# Recognition of a BON domain-containing protein by a minibinder

A tyrosine, flanked by two phenylalanines, marks the site on this target, a BON domain-containing protein from the Sinorhizobium/Ensifer group. Its partner here is a helical minibinder of 92 residues. Every structure and outcome below reflects a computed view of the interface, not a laboratory measurement.

Target sequence: MLRAFPNSTGITPMSTEKPIYSHQDDNPHLKDDDLAGKVLRFIHYATFIDTTDMAVMALGEMIVLSGQVRSEADVACAGDAARSVIGVTTVENRLTVTPEQHL

Starting binder: SSSYSPREIAERFRRRFEKIERKYEERLPERARRVLGSMRKVLERREDPSVGERLEFITKILIEYLREEGEEEVAEEFEELLEELERLLAES

The predicted pose of the binder on its target:
């Protein structure tokens, strides 16, 4: 498995459409199919939550959800969805609701 | 050329999904049941243009979970449903 380390340091998503990962596939600190990525993809496809401002991080089998979603219902729904993913033991749900801009 | 709308895809999927669900629902492990719940919620949004793509993703996940838990009979039924869904999507 030891290879010459590629120069890739992809901390940000490859796409400019939305951030999906905290650490990407070619990041030397993360691997493809990491648990954080699997959880974010599951939330994205299995719910209608706007994940644009969501970040998912994994510490072993603990998932940390952070960022903003549009409602308290979405906060709860994201936590439940994360718990559905195999490999996830606990979820720390730090999501908050996007503040309405009151002008 | 003629193609299937998101609504048509969802309706055909739902009919077979409900037959499978009725046959197996109470026998399934907790994680598989949670995934079925997600699938049902997607089916409620049948006019959303992403519904077919979402059902395809969820069904693949469900099959994987069912096989990991030894539920081969129901996994096979969802594989047949997935094949039908993929044909409908190819026609869209």

At the start, the binder's third helix sets Glu53, Arg54 and Phe57 around target Tyr45. Binder Arg45 and Asp48, in the preceding loop, rest against target Phe48, while binder Arg31, Arg34 and Tyr65 meet a second patch around target Ser84 to Ile86. Each candidate is made from the best design so far, called the working design, and compared with it.

## 1. p.Phe57Asn + p.Tyr65Lys

Introduced into the starting design, p.Phe57Asn + p.Tyr65Lys produces a large predicted loss in binding. Binder Phe57 ordinarily lies against target Arg41, Phe42 and Tyr45, while binder Tyr65 contacts target Ile86 and hydrogen-bonds to its backbone. The variant cannot be placed reliably. Losing two aromatic rings plausibly strips packing from both patches, though their shares cannot be separated.

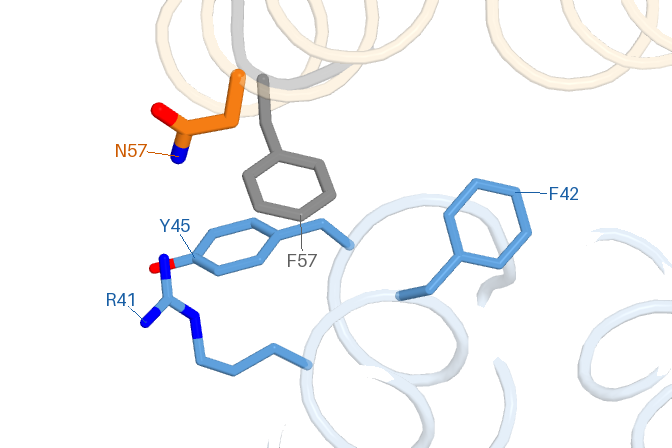
Binder p.Phe57Asn laid onto the earlier pose, with the old side chain gray, the new one orange, and target Arg41, Phe42 and Tyr45 blue. Here and below, any dashes link polar atoms that lie close in one sampled model; the text goes by what most predictions agree on, which may be fewer bonds.

## 2. p.Ser50Leu

The mutation p.Ser50Leu is expected to weaken binding greatly. Ser50, early in the binder's third helix, only grazes target Phe48, and with leucine no dependable pose emerges. A larger side chain may crowd this edge, but so faint a contact explains little.

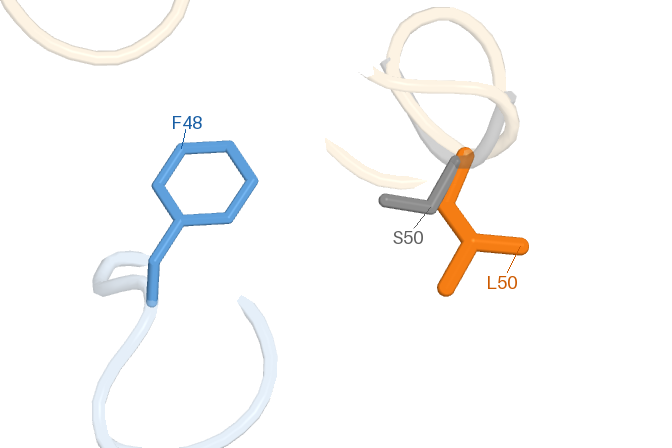
Binder p.Ser50Leu laid onto the earlier pose, beside target Phe48.

## 3. p.Ile58Leu

The p.Ile58Leu variant is modelled to associate more readily than the working design. In the binder's third helix, Ile58 contacts target Ala46, whereas Leu58 reaches target Phe42 as well. Moving the branch one carbon outward seems to fit this nonpolar surface better. The mutation is carried forward.

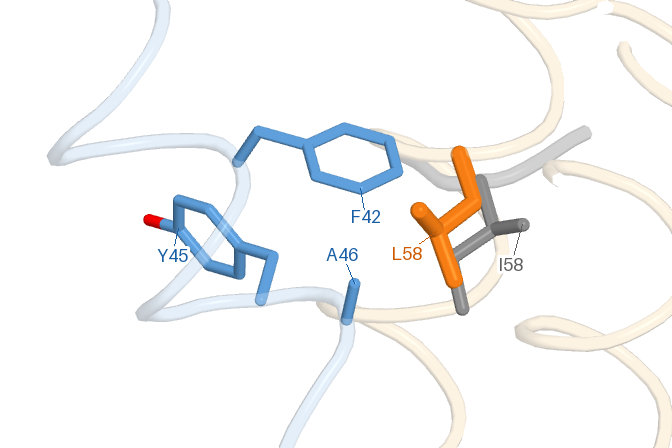
Binder p.Ile58Leu with target Phe42, Tyr45 and Ala46.

## 4. p.Arg54Thr + p.Phe57His

In the working design, p.Arg54Thr + p.Phe57His brings a steep computed loss in binding. Binder Arg54 hydrogen-bonds to the backbone of target His44, Tyr45 and Thr47 and lies against target Tyr45 and Phe48. Threonine is probably too short to do this, and histidine is more polar than the phenylalanine it replaces. Either change could be why the variant finds no convincing pose.

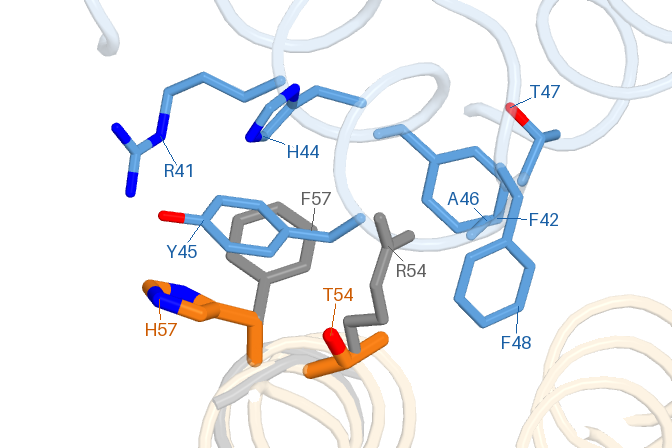
Binder p.Arg54Thr + p.Phe57His laid onto the earlier pose, with target Phe42, His44, Tyr45, Thr47 and Phe48.

## 5. p.Arg54Tyr + p.Glu64Ala

The pair p.Arg54Tyr + p.Glu64Ala is expected to weaken binding severely. The variant's placement is uncertain. Binder Glu64 has no lasting target contact to lose, so suspicion falls on position 54, where tyrosine lacks arginine's several hydrogen-bond donors, but the pair does not isolate the cause.

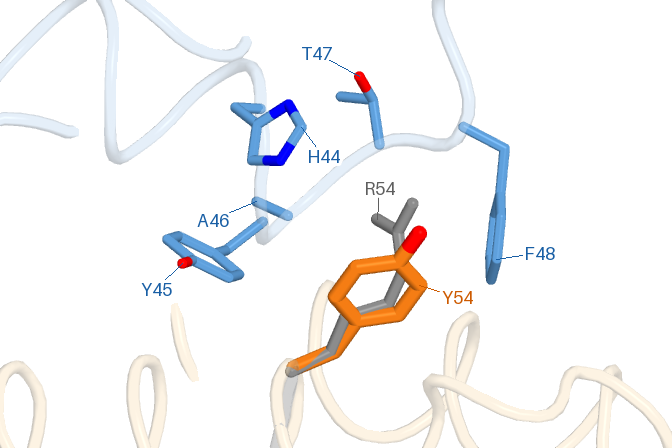
Binder p.Arg54Tyr laid onto the earlier pose, beside target His44 through Phe48.

## 6. p.Arg54Gln

The p.Arg54Gln variant is predicted to associate far less readily than the working design. This change alone leaves the binder without a credible pose. Glutamine can donate hydrogen bonds, but it is shorter and neutral, suggesting that the target backbone calls for arginine's reach and guanidinium group.

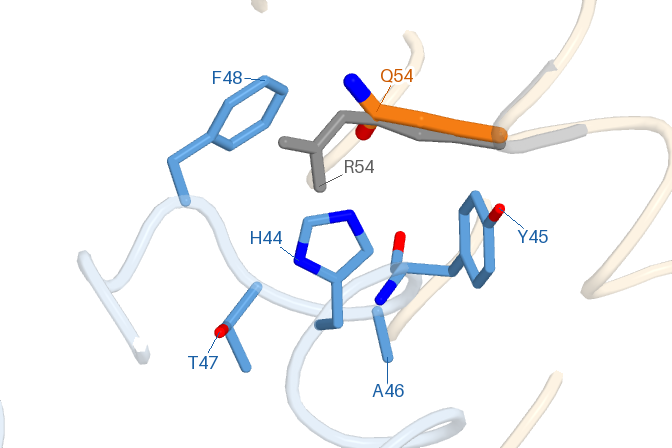
Binder p.Arg54Gln laid onto the earlier pose, beside target His44 through Phe48.

## 7. p.Arg45Glu

Introduced into the working design, p.Arg45Glu produces a predicted loss in binding. This binder loop position still contacts target Phe48, but elsewhere binder Arg31 loses its hydrogen bond to the backbone of target Val85. Reversing the charge near binder Asp48 may unsettle the loop, although the local contacts show no cause.

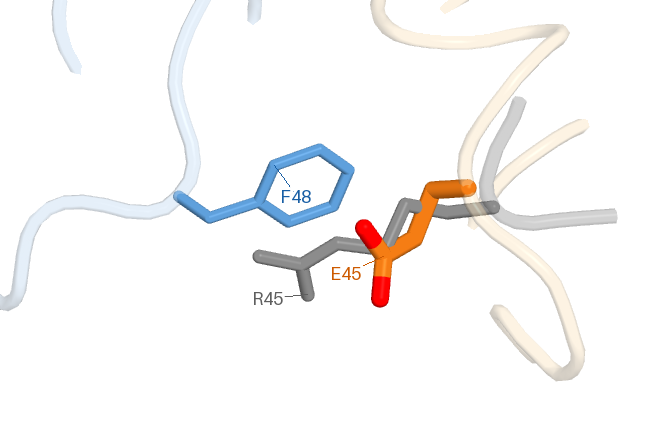
Binder p.Arg45Glu beside target Phe48.

## 8. p.Arg45Lys

The mutation p.Arg45Lys is expected to leave binding about as it is. Like arginine, lysine rests against target Phe48, and its long, positively charged side chain appears to serve equally well. The working design keeps Arg45 at this step.

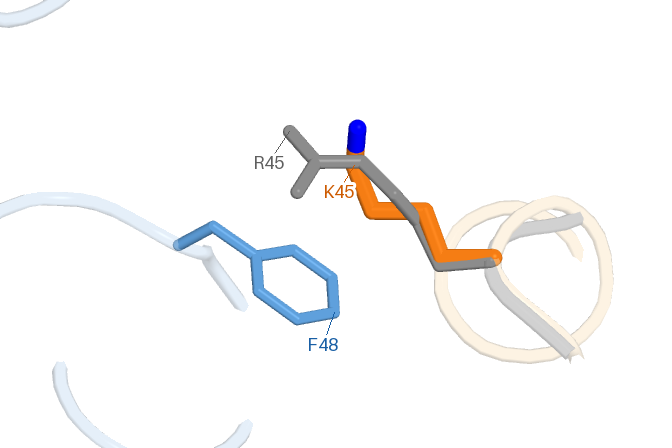
Binder p.Arg45Lys beside target Phe48.

## 9. p.Arg54Ala

The p.Arg54Ala variant is modelled to associate much less readily than the working design. Alanine still touches target Tyr45 but gives up target Phe48 and the backbone hydrogen bonds, and the pose shifts. Binder Leu58 now meets target Tyr45, while target Lys38 gains packing from binder Ile61 and a salt bridge with binder Glu64. Binder Arg31 loses its hydrogen bonds to target Val85 and Val88 and its contact with Ile86. The new interactions apparently cannot replace the old.

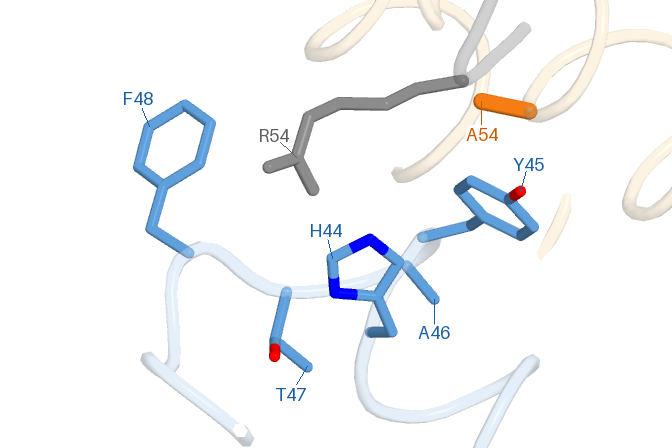
Binder p.Arg54Ala with target His44 through Phe48.

## 10. p.Asp48Leu + p.Phe57Gln

Placed in the working design, p.Asp48Leu + p.Phe57Gln causes a large computed loss in binding. Binder Leu48 preserves the loop's contact with target Phe48, but binder Gln57 retains only target Tyr45, releasing Arg41 and Phe42. Binder Leu58 picks up target Tyr45, and binder Arg31 loses its hydrogen bond to target Val88. The missing ring is a plausible cause, though neither mutation is tested alone.

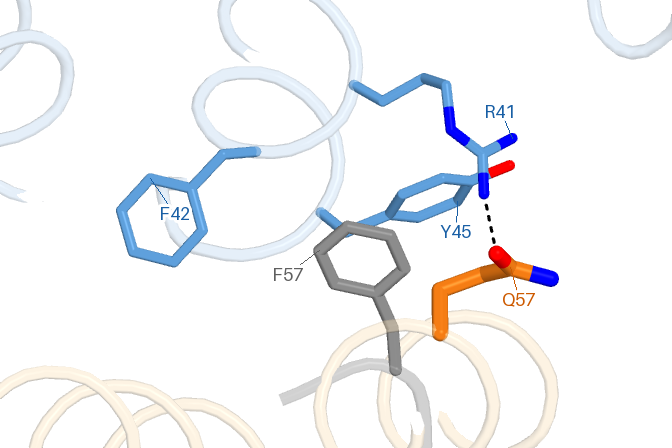
Binder p.Phe57Gln with target Arg41, Phe42 and Tyr45.

## 11. p.Ser38Gln + p.Asp48Met

The combination p.Ser38Gln + p.Asp48Met is expected to weaken binding sharply. Ser38, in the binder's second helix, just brushes target Phe42 and Ala46, while binder Asp48 adjoins target Phe48. Glutamine may need more room than is available, but without a trustworthy pose the cause stays open.

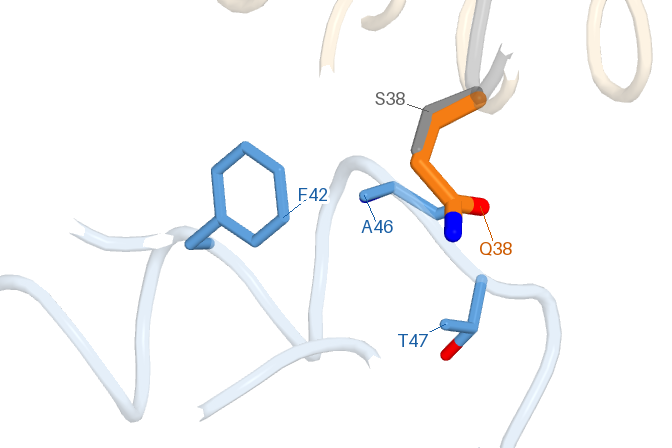
Binder p.Ser38Gln laid onto the earlier pose, near target Phe42, Ala46 and Thr47.

## 12. p.Arg31His + p.Arg45Lys

The p.Arg31His + p.Arg45Lys variant is predicted to associate more readily than the working design. Arg31, in the binder's second helix, hydrogen-bonds to the backbone of target Arg83, Val85 and Val88 and contacts Val85 and Ile86. Histidine forgoes those bonds and settles against target Ser84 and Ile86, while binder Lys45 stays on target Phe48.

Since p.Arg45Lys alone is neutral, the gain probably comes from histidine, whose compact ring may suit this patch better than a long, charged chain. Both mutations are carried forward.

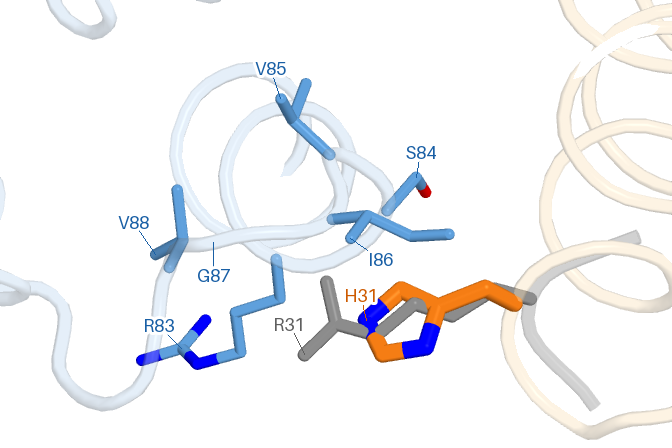
Binder p.Arg31His with target Arg83 through Val88.

## 13. p.Leu58Lys

Introduced into the working design, p.Leu58Lys produces a large predicted loss in binding. Binder Leu58 covers target Phe42 and Ala46, whereas the lysine variant has no well-defined pose. Burying a charge against these nonpolar side chains is likely to be costly.

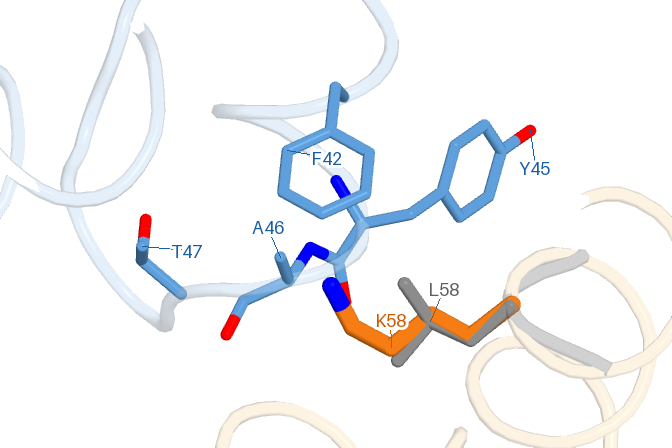
Binder p.Leu58Lys laid onto the earlier pose, with target Phe42, Tyr45, Ala46 and Thr47.

## 14. p.His31Ile

The mutation p.His31Ile is expected to leave binding essentially unchanged. Isoleucine keeps the contacts with target Ser84 and Ile86, and binder Tyr65 adds a hydrogen bond to the backbone of target Ser84. Compact packing thus seems to matter more here than histidine's particular chemistry. His31 stays in the working design.

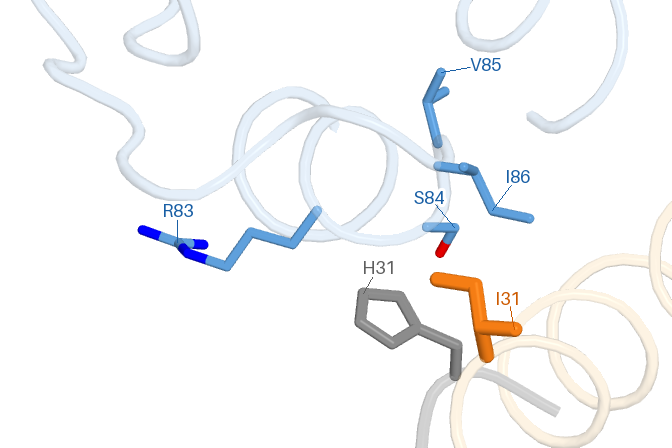
Binder p.His31Ile with target Arg83 through Ile86.

## 15. p.Arg34Asn + p.Ser38Leu

The p.Arg34Asn + p.Ser38Leu variant is modelled to associate far less readily than the working design. Arg34, in the binder's second helix, contacts target Arg83 and Ser84 and hydrogen-bonds to the former's backbone; asparagine scarcely reaches Ser84. Binder Leu38 meets target Phe42 and Ala46 more fully than serine does. The loss could reflect the missing arginine, crowding by leucine, or both.

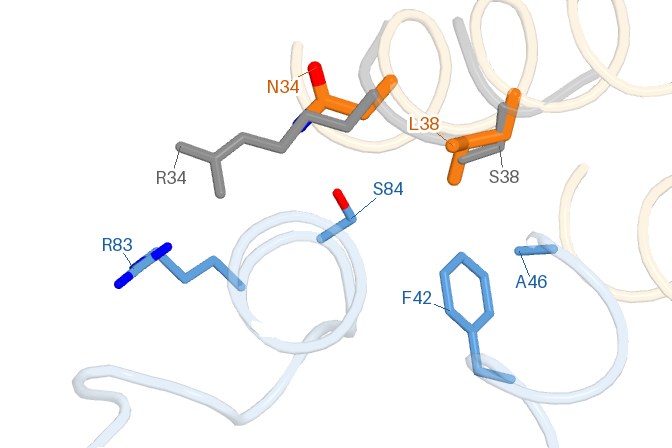
Binder p.Arg34Asn + p.Ser38Leu with target Phe42, Ala46, Arg83 and Ser84.

## 16. p.Val35Trp + p.Phe57Ile

In the working design, p.Val35Trp + p.Phe57Ile gives a steep computed loss in binding. Trp35, in the binder's second helix, contacts target Phe42 as valine does, but binder Ile57 keeps target Tyr45 while losing Arg41 and Phe42. Binder Leu58 gains target Tyr45, and binder Tyr65 loses its hydrogen bond to target Ile86. Isoleucine may cover too little surface, or tryptophan may be too bulky.

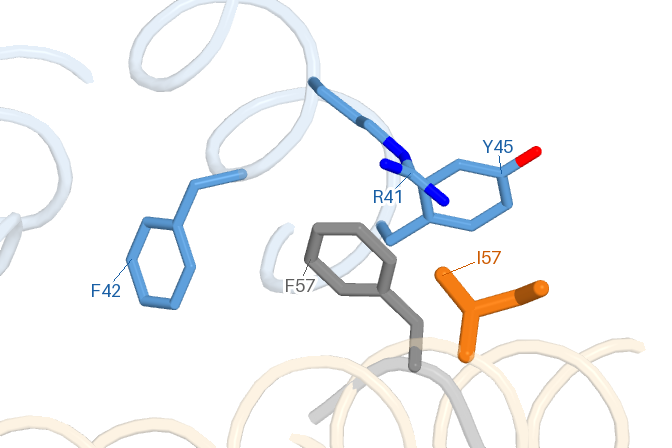
Binder p.Phe57Ile with target Arg41, Phe42 and Tyr45.

## What the target asks of a binder

The best design is candidate 12, which carries p.Arg31His + p.Arg45Lys + p.Ile58Leu. Its interface is modelled with confidence, and it is predicted to bind far better than the start.

Final binder: SSSYSPREIAERFRRRFEKIERKYEERLPEHARRVLGSMRKVLEKREDPSVGERLEFLTKILIEYLREEGEEEVAEEFEELLEELERLLAES

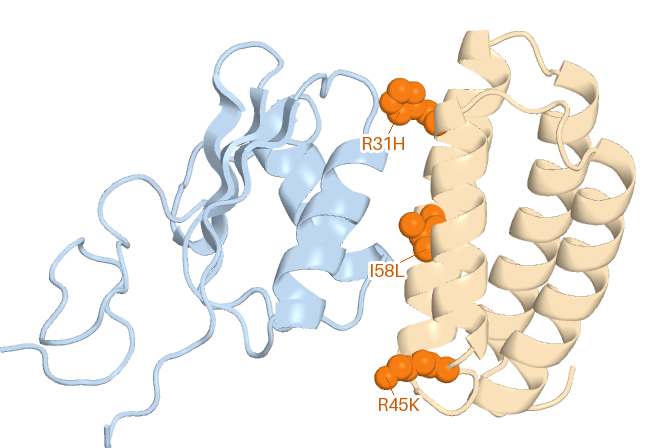
The final complex, with the target pale blue, the binder pale orange, and the side chains changed by p.Arg31His + p.Arg45Lys + p.Ile58Leu as orange spheres.

The predictions favor an interface carried by the binder's third helix. Arg54 hydrogen-bonds to the target backbone around Tyr45, Leu58 fits target Phe42 and Ala46, and Phe57 spans target Arg41, Phe42 and Tyr45. Every candidate that replaces Arg54 or Phe57 fares far worse, although Phe57 is changed only in pairs.

At the second patch, the predictions favor a compact residue such as histidine or isoleucine at binder position 31, against target Ser84 and Ile86. Keeping binder Arg34 and Tyr65 also looks prudent, on the evidence of paired mutations. Beside target Phe48, binder position 45 accepts either arginine or lysine.

The predictions disfavor lysine at binder position 58, glutamate at 45, leucine at 50 and, less certainly, larger residues in place of Ser38. Overall, they favor close nonpolar packing around an arginine that reaches the target's backbone.